User: My target is a DUF6876 domain-containing protein from Rhodospirillales, possibly a single domain of it: MPDTQRASADELRATIEQALAQHSGSLERFRHWAKRIIYTPGVADMAEICCAYWLIDLVASHQVNPSVRAEEFQVWTLTVAADRTALAVGDDGNGHGVARQVIEFTDFPLNEIKLYLDQGTLMLPGEY

My starting design is a 64-residue minibinder: SLEEIIEEIKKIAEEKGFLVDVYVSDDGERALIEIYDDDDYELVILIFKQGGRYYILFNYVRKR

Predicted structure:
Amino acid sequence: MPDTQRASADELRATIEQALAQHSGSLERFRHWAKRIIYTPGVADMAEICCAYWLIDLVASHQVNPSVRAEEFQVWTLTVAADRTALAVGDDGNGHGVARQVIEFTDFPLNEIKLYLDQGTLMLPGEY
Amino acid sequence: SLEEIIEEIKKIAEEKGFLVDVYVSDDGERALIEIYDDDDYELVILIFKQGGRYYILFNYVRKR
């Protein structure tokens, strides 16, 4: 039965969420290699822990679109389905979607994560 | 390999008359490819690796 494996996955997710919750804000910033955004130590930590630098890249790639870039505040939500497909949605913080990206497969360890892009800086919600 | 995927995409886009800008991550495992004509972005492609396999994401950009 996969019950032990499901409990282990729940414990892993809780551990990751606790580690990310330690980030409350800092002055340090990292420049993305495609130069569309910068990001915080909390986002870098998330990418390292979750093996998900591609998620930073995904947000950056959508800033190429002027309609998306024009929104100075964006909320990016990654939702991972049980079948390991995922959907990334960028909205303007008011429920108006400005971008979406279907991901056919991911091993991202959380079922959902939100990131804030505020004036070109990507951060964890706790860092806002 | 990532280089082979990038070169194939560049070849196809340039044969169709598009301009292509390529950015590659410092570790050489991820790439962003911007395909455009004049000031109009047509397509943005993100290539990344998960579990030893490459995945390609397509983001079609409309002219404004």
């Amino acid at each position: 039965m996969p019950d032990t494996q499901r409990a282990s996955a729940d414990e892993l997710r809780a551990t990751i969420e606790q580690a990310l919750a330690q980030h409350s804000g800092s002055l340090e910033r990292f420049r993305h290699w495609a130069k569309r955004i910068i990001y915080t130590p909390g986002v870098a930590d998330m990418a390292e822990i979750c093996c998900a630098y591609w998620l930073i890249d995904l947000v950056a790639s959508h800033q190429v679109n002027p309609s998306v870039r024009a929104e100075e505040f964006q909320v990016w939500t990654l939702t991972v389905a049980a079948d390991r497909t995922a959907l990334a949605v960028g909205d303007d913080g008011n429920g108006h979607g400005v971008a979406r990206q279907v991901i056919e497969f991911t091993d991202f360890p959380l079922n959902e994560i939100k990131l804030y892009l505020d004036q070109g800086t990507l951060m964890l919600p706790g860092e806002y | 390999s990532l280089e082979e995927i990038i070169e194939e995409i560049k070849k196809i886009a340039e044969e169709k008359g598009f301009l292509v800008d390529v950015y590659v991550s410092d570790d050489g495992e991820r790439a962003l490819i911007e395909i455009y004509d004049d000031d109009d972005y047509e397509l943005v492609i993100l290539i990344f690796k998960q579990g030893g396999r490459y995945y390609i994401l397509f983001n079609y950009v409309r002219k404004r």

How does it sit on the target?

Advisor: It lays a four-stranded sheet across a helix and nearby loops. Binder Phe48 and Leu46 cover target Trp54, Asp57 and Leu58, while binder Arg30 forms a salt bridge with Asp57. Binder Tyr23, Ser25 and Leu32 gather around target Trp33. Binder Gln50 hydrogen-bonds to the target's Phe105 to Asp107 loop, and binder Asn59 to target His62. All structures and binding outcomes here are computed predictions, not experimental measurements.

User: Would A31E+V44Y+Q50N bind better or worse than the starting design?

Advisor: Far worse, by prediction. Originally, binder Ala31 grazes target Trp33, Val44 rests on target Val64, and Gln50 bonds to target Thr106 and the neighboring backbone. The mutant cannot be placed reliably, so its contacts are unknown. Asparagine may be too short to keep those bonds, but any of the substitutions could be responsible.

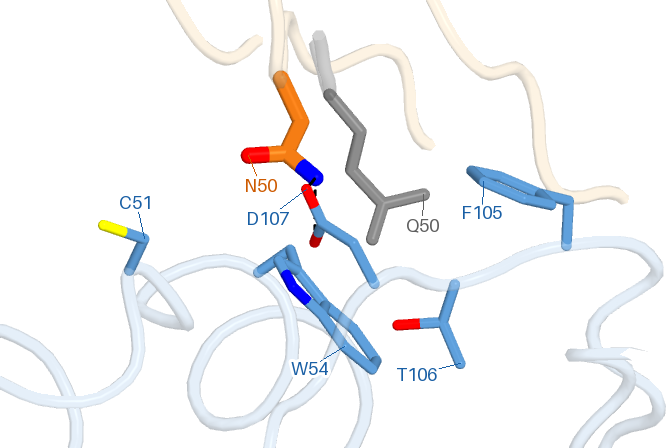
Q50N beside target Trp54, Phe105, Thr106 and Asp107, with the old side chain gray, the new one orange and target residues blue. Only one of the repeated predictions is pictured each time, with dashes for its possible hydrogen bonds; the text counts only contacts that most of the models share.

User: Does G51L improve binding?

Advisor: Yes, it is predicted to. Binder Gly51, in a loop, only brushes target Asp107, whereas leucine lies against both Asp107 and Phe105. Binder Tyr55 also gains contact with target Glu104. The added nonpolar side chain probably covers surface that glycine leaves open. G51L is carried forward.

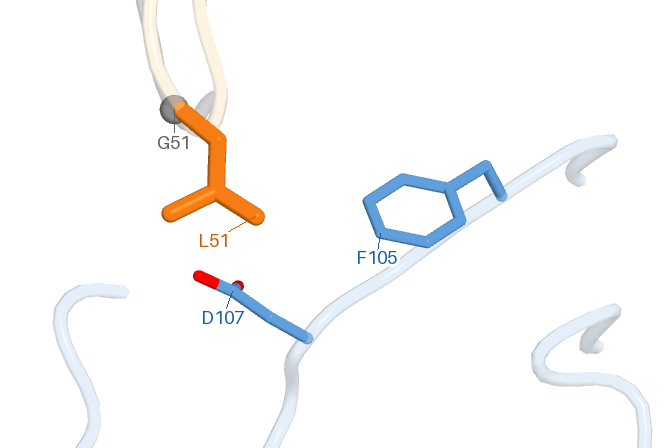
G51L beside target Phe105 and Asp107.

User: How should Y55L+R64N rank against the best design so far?

Advisor: About level in predicted binding, so it is not kept. Binder Leu55 retains tyrosine's contact with target Phe105 but loses Glu104, and position 64 has no lasting contact either way. Binder Gln50 gains packing against target Trp54 and Phe105 while losing its bond to the Phe105 backbone, and binder Tyr41 leaves target Arg36 and Val64. The gains and losses may cancel.

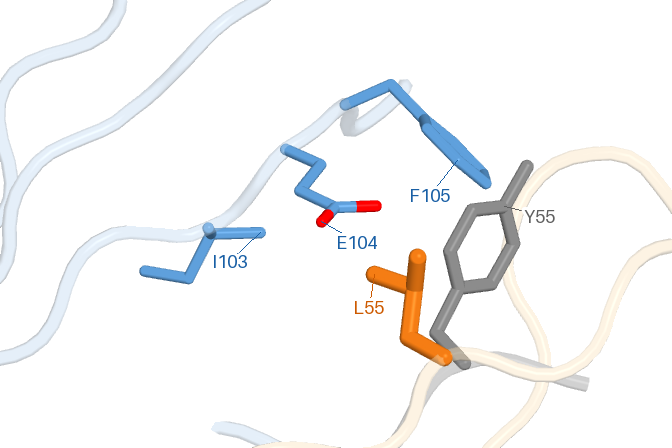
Y55L beside target Ile103, Glu104 and Phe105.

User: Is S25F+F48L predicted to bind more strongly?

Advisor: No, it appears to bind far more weakly. Beforehand, binder Ser25 touches target Trp33 and binder Phe48 meets target Trp54; afterward, no dependable binding arrangement emerges. Crowding near one tryptophan or poorer coverage of the other could contribute, but this pair cannot separate them.

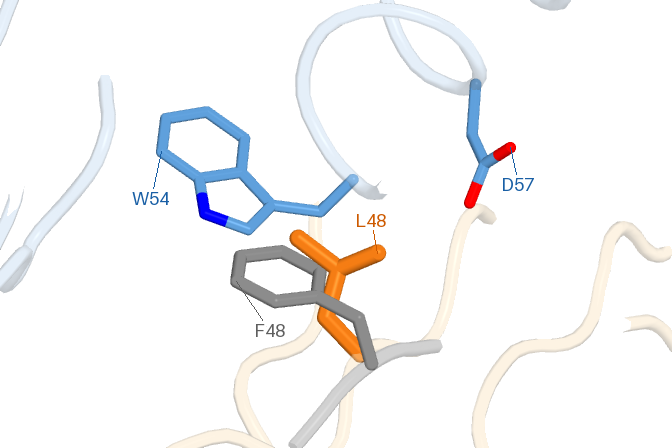
F48L beside target Trp54 and Asp57, with the mutant laid onto the earlier design's pose.

User: Is N59Y worth synthesizing if I want tighter binding?

Advisor: No, it is expected to bind worse. In the binder's fourth strand, tyrosine touches target Ser61 and His62 and trades asparagine's hydrogen bond with His62 for one to the Ser61 backbone. Binder Tyr41 loses target Arg36 and Val64, and binder Val44 loses Ser61, suggesting that the large ring fits at its neighbors' expense.

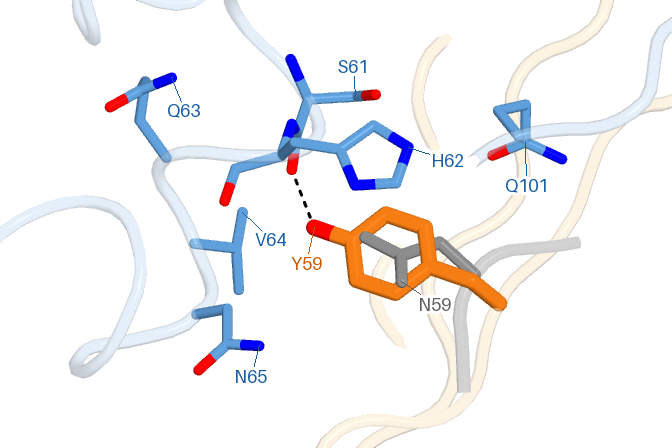
N59Y among target Ser61, His62, Val64 and Gln101.

User: Would E34I+Y55L+K63Q bind better or worse than the best design so far?

Advisor: Better, in the predictions, and all three join G51L. Binder Ile34 gives up glutamate's salt bridge with target Arg36 and only skims Arg36 and Val64. Leu55 again keeps target Phe105, with the same shifts at binder Gln50 and Tyr41. Where Lys63 has no stable contact, Gln63 bonds to the backbone of target Val64 and touches Pro66. That new attachment may help, though no substitution is isolated.

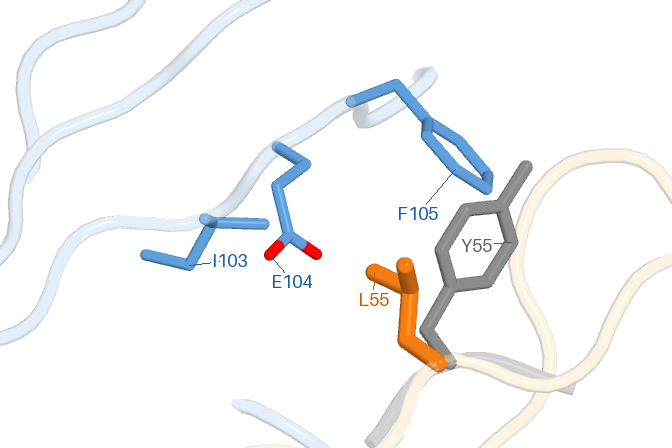
Y55L next to target Ile103, Glu104 and Phe105.

User: Does I45V improve binding?

Advisor: No, the computed effect is roughly neutral, and Ile45 stays. Neither side chain at this position in the binder's third strand holds a target contact, so removing a methyl group probably leaves the interface much as it is.

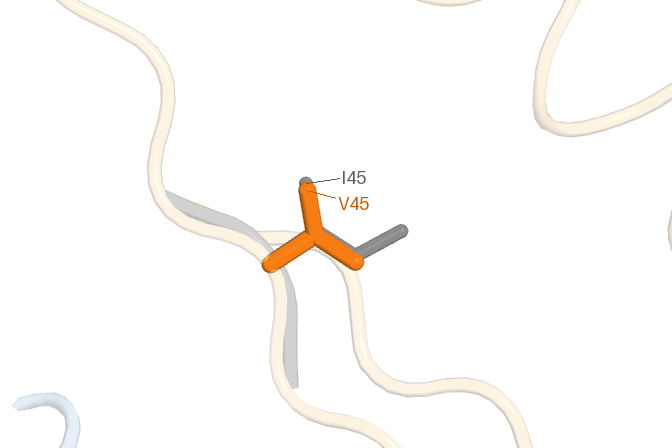
I45V, with no target residue close enough to be drawn.

User: Where should D39G+L55Y rank?

Advisor: Below the best design so far in predicted binding. Binder loop position 39 stays off the target, and Tyr55 touches target Phe105 just as leucine does. Binder Gln50 regains its bond to the Phe105 backbone but loses its packing against target Trp54. That trade may be unfavorable, or glycine may loosen the loop.

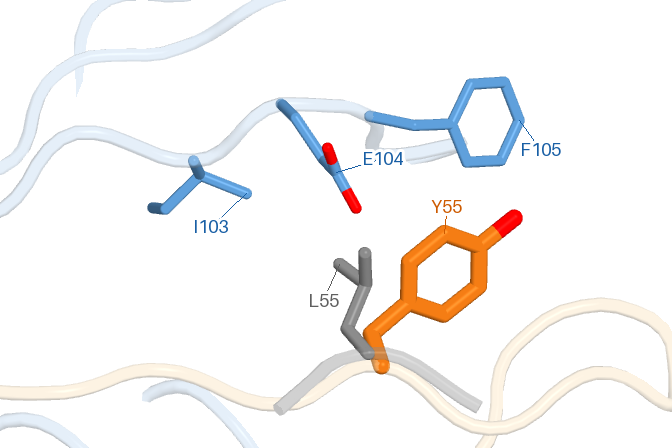
L55Y beside target Ile103, Glu104 and Phe105.

User: Is D26I+V61D predicted to bind more strongly?

Advisor: No, it appears comparable and is not adopted. Binder position 26 only grazes target Trp33 with either residue. Asp61 loses valine's contact with target Asn65, and binder Gln63 slips off target Pro66. Binder Ile34 and Tyr41 may compensate by settling against target Val64, with Tyr41 also reaching Asn65.

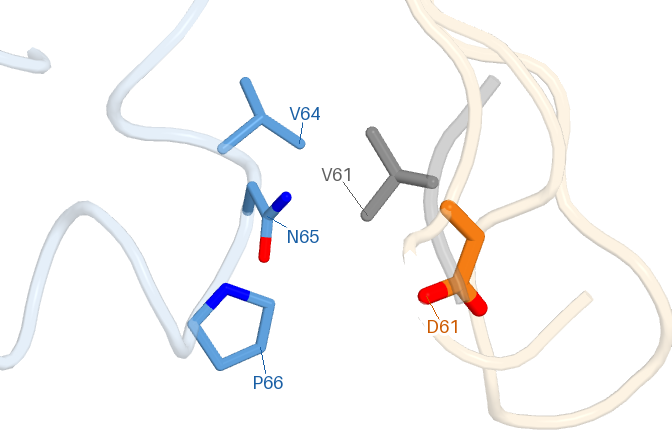
V61D near target Val64, Asn65 and Pro66.

User: Is L32M+Q50T+N59L worth making for tighter binding?

Advisor: No, its modelled binding is far worse. Binder Met32 adds target Ala34 and Ala60 to leucine's contacts, and Leu59 still touches target His62. However, Thr50 keeps only target Phe105, losing Trp54 and glutamine's hydrogen bonds to Thr106 and the Asp107 backbone. The backbone bond from binder Phe58 to target Gln101 also goes. Threonine's short reach is a plausible cause, but it is not tested alone.

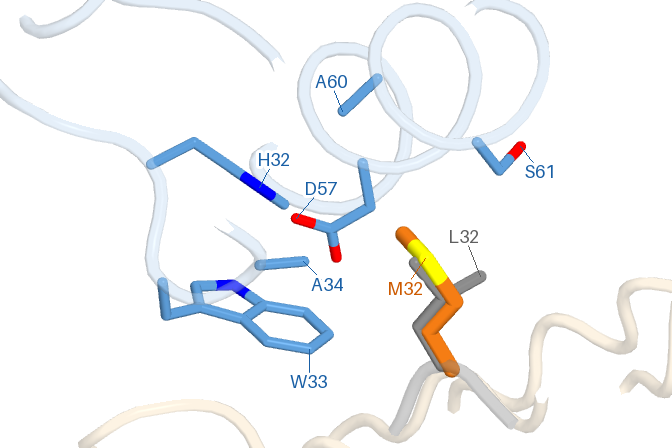
L32M among target Trp33, Ala34, Ala60 and Ser61.

User: Would F48L alone bind better or worse?

Advisor: Worse, by prediction. Leucine in the binder's third strand still meets target Trp54, but an aromatic ring offers a broader face, which probably suits tryptophan better. Binder Arg30 also loses contact with target Tyr53.

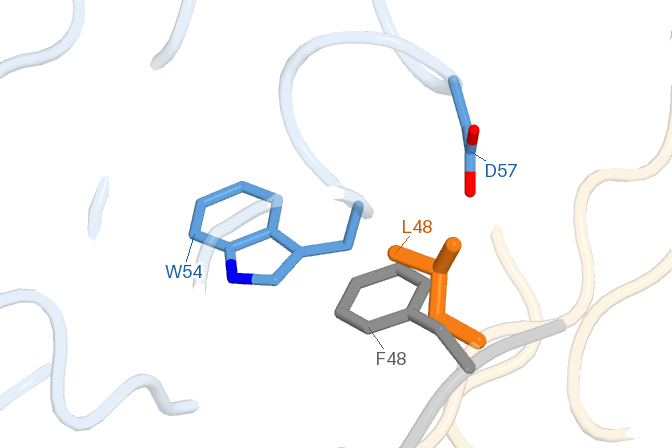
F48L beside target Trp54 and Asp57.

User: Does A31F+E42V+N59Q improve binding?

Advisor: No, it makes predicted binding far worse. Binder positions 31 and 42 remain at the fringe of target Trp33 and Val64, respectively. Gln59 loses asparagine's contact with target His62, and binder Gln63 leaves target Pro66. These modest losses do not fully explain so large a drop.

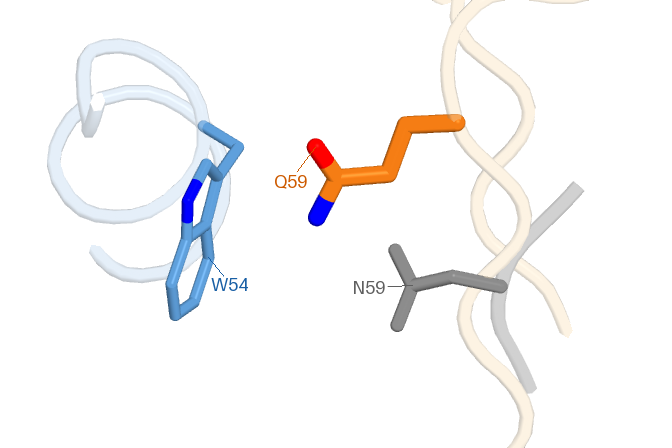
N59Q with target Trp54, with the old binder laid onto the new pose.

User: How should Q50Y rank against the best design so far?

Advisor: Far below it in computed binding. Binder Tyr50 touches target Phe105 and hydrogen-bonds to both the side chain and backbone of Asp107, but gives up glutamine's contacts with Trp54 and Thr106. Binder Leu51 and Leu55 also lose their hold on that target loop. Glutamine's slender shape and amide tip seem to fit where a rigid ring does not, even one that makes hydrogen bonds.

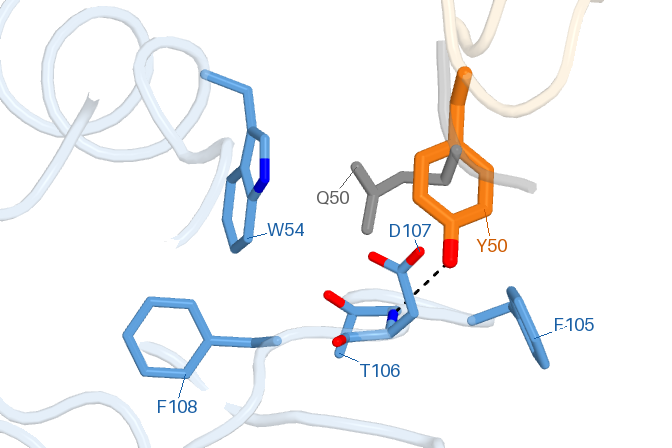
Q50Y among target Trp54, Phe105, Thr106 and Asp107.

User: Is D37R+N59I predicted to bind more strongly?

Advisor: Yes, it appears to, and both substitutions are carried forward. Binder Ile59 lies against target Ser61 as well as His62, which asparagine already touches. Binder Tyr41 gains target Val64 and Tyr60 gains target Asn65, although binder Phe58, Val61 and Gln63 lose contacts. Compact nonpolar packing against the helix is a plausible reason. Binder position 37 makes no steady contact either way, but its charge reversal could still contribute.

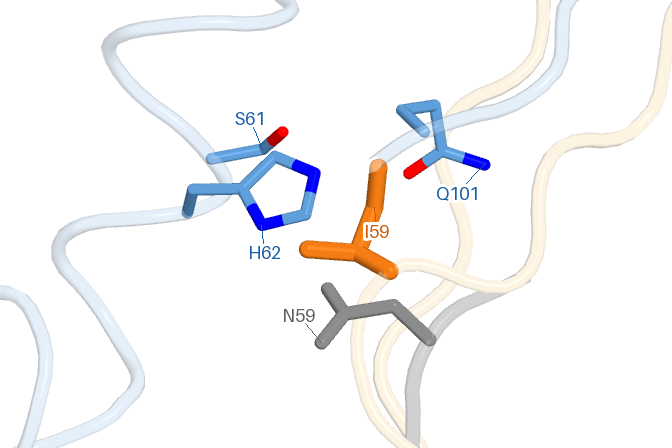
N59I beside target Ser61, His62 and Gln101.

User: Is L32Q worth synthesizing for tighter binding?

Advisor: No, weaker binding is expected. In the binder's second strand, leucine nestles against target Trp33 and Ser61. Glutamine keeps Trp33 and hydrogen-bonds to Ser61, but that bond may not repay the cost of stripping water from an amide beside an aromatic ring.

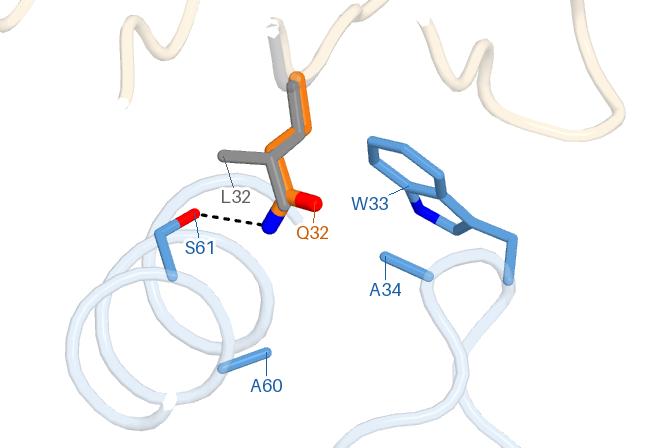
L32Q among target Trp33, Ala34, Ala60 and Ser61.

User: Would Y23E+L51E+I59Q bind better or worse than the best design so far?

Advisor: Worse, according to the predictions. Binder Glu23 keeps tyrosine's contacts and adds a salt bridge with target Arg36, while Gln59 hydrogen-bonds to target Ser61 and His62, where isoleucine only packs. But Glu51 replaces leucine's contact with target Asp107 with a nearby like charge, and binder Leu55 loses target Phe105. Repulsion and lost nonpolar packing may outweigh the new bonds.

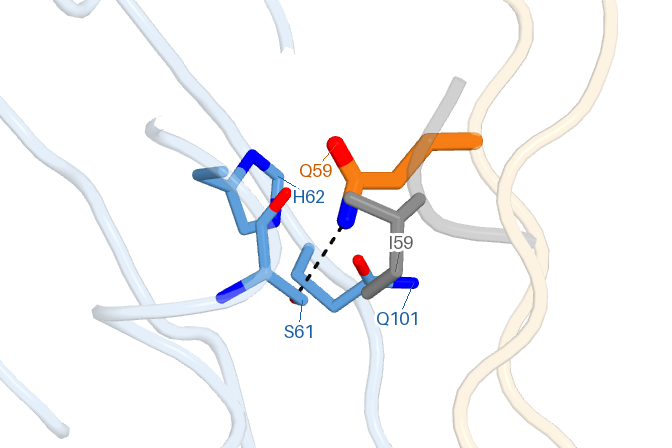
I59Q beside target Ser61, His62 and Gln101.

User: Which design is best overall?

Advisor: The one carrying E34I+D37R+G51L+Y55L+N59I+K63Q. It is predicted to bind far better than the start, with a confidently modelled interface.

Its sequence is: SLEEIIEEIKKIAEEKGFLVDVYVSDDGERALIIIYRDDDYELVILIFKQLGRYLILFIYVRQR

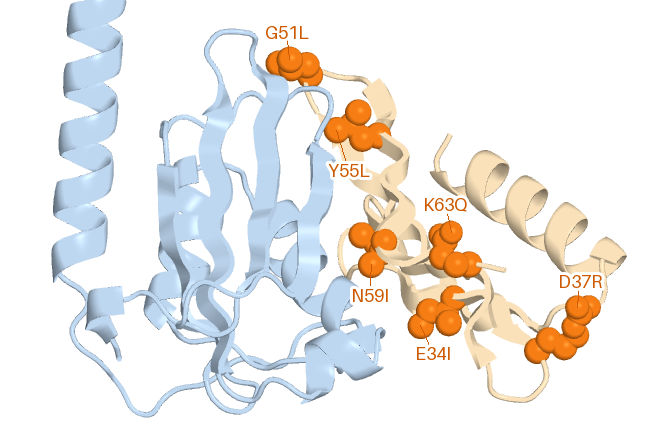
The whole final complex, with the target pale blue, the binder pale orange and side chains that differ from the start as orange spheres.

User: What does this target want from a binder?

Advisor: The predictions favor a largely nonpolar sheet face with a few well-placed polar groups. Single substitutions give the clearest evidence: glutamine at binder position 50 for target Trp54, Thr106 and the Asp107 backbone, phenylalanine at 48 for target Trp54, leucine at 32 for target Trp33 and Ser61, and leucine rather than glycine at 51 for the target loop around Asp107.

Binder Ile59 against target Ser61 and His62, Leu55 against target Phe105 and Ile34 against target Val64 are favored only in combinations, as are binder Arg37 and Gln63. The binder's Arg30 salt bridge and Leu46 packing persist, but neither residue is varied.

The predictions argue against tyrosine at binder position 50 or 59, leucine at 48 and polar glutamine at 32. Less certainly, they disfavor shortening position 50, glutamine at 59 and a negative charge beside target Asp107. New hydrogen bonds do not appear to help here when they cost existing packing.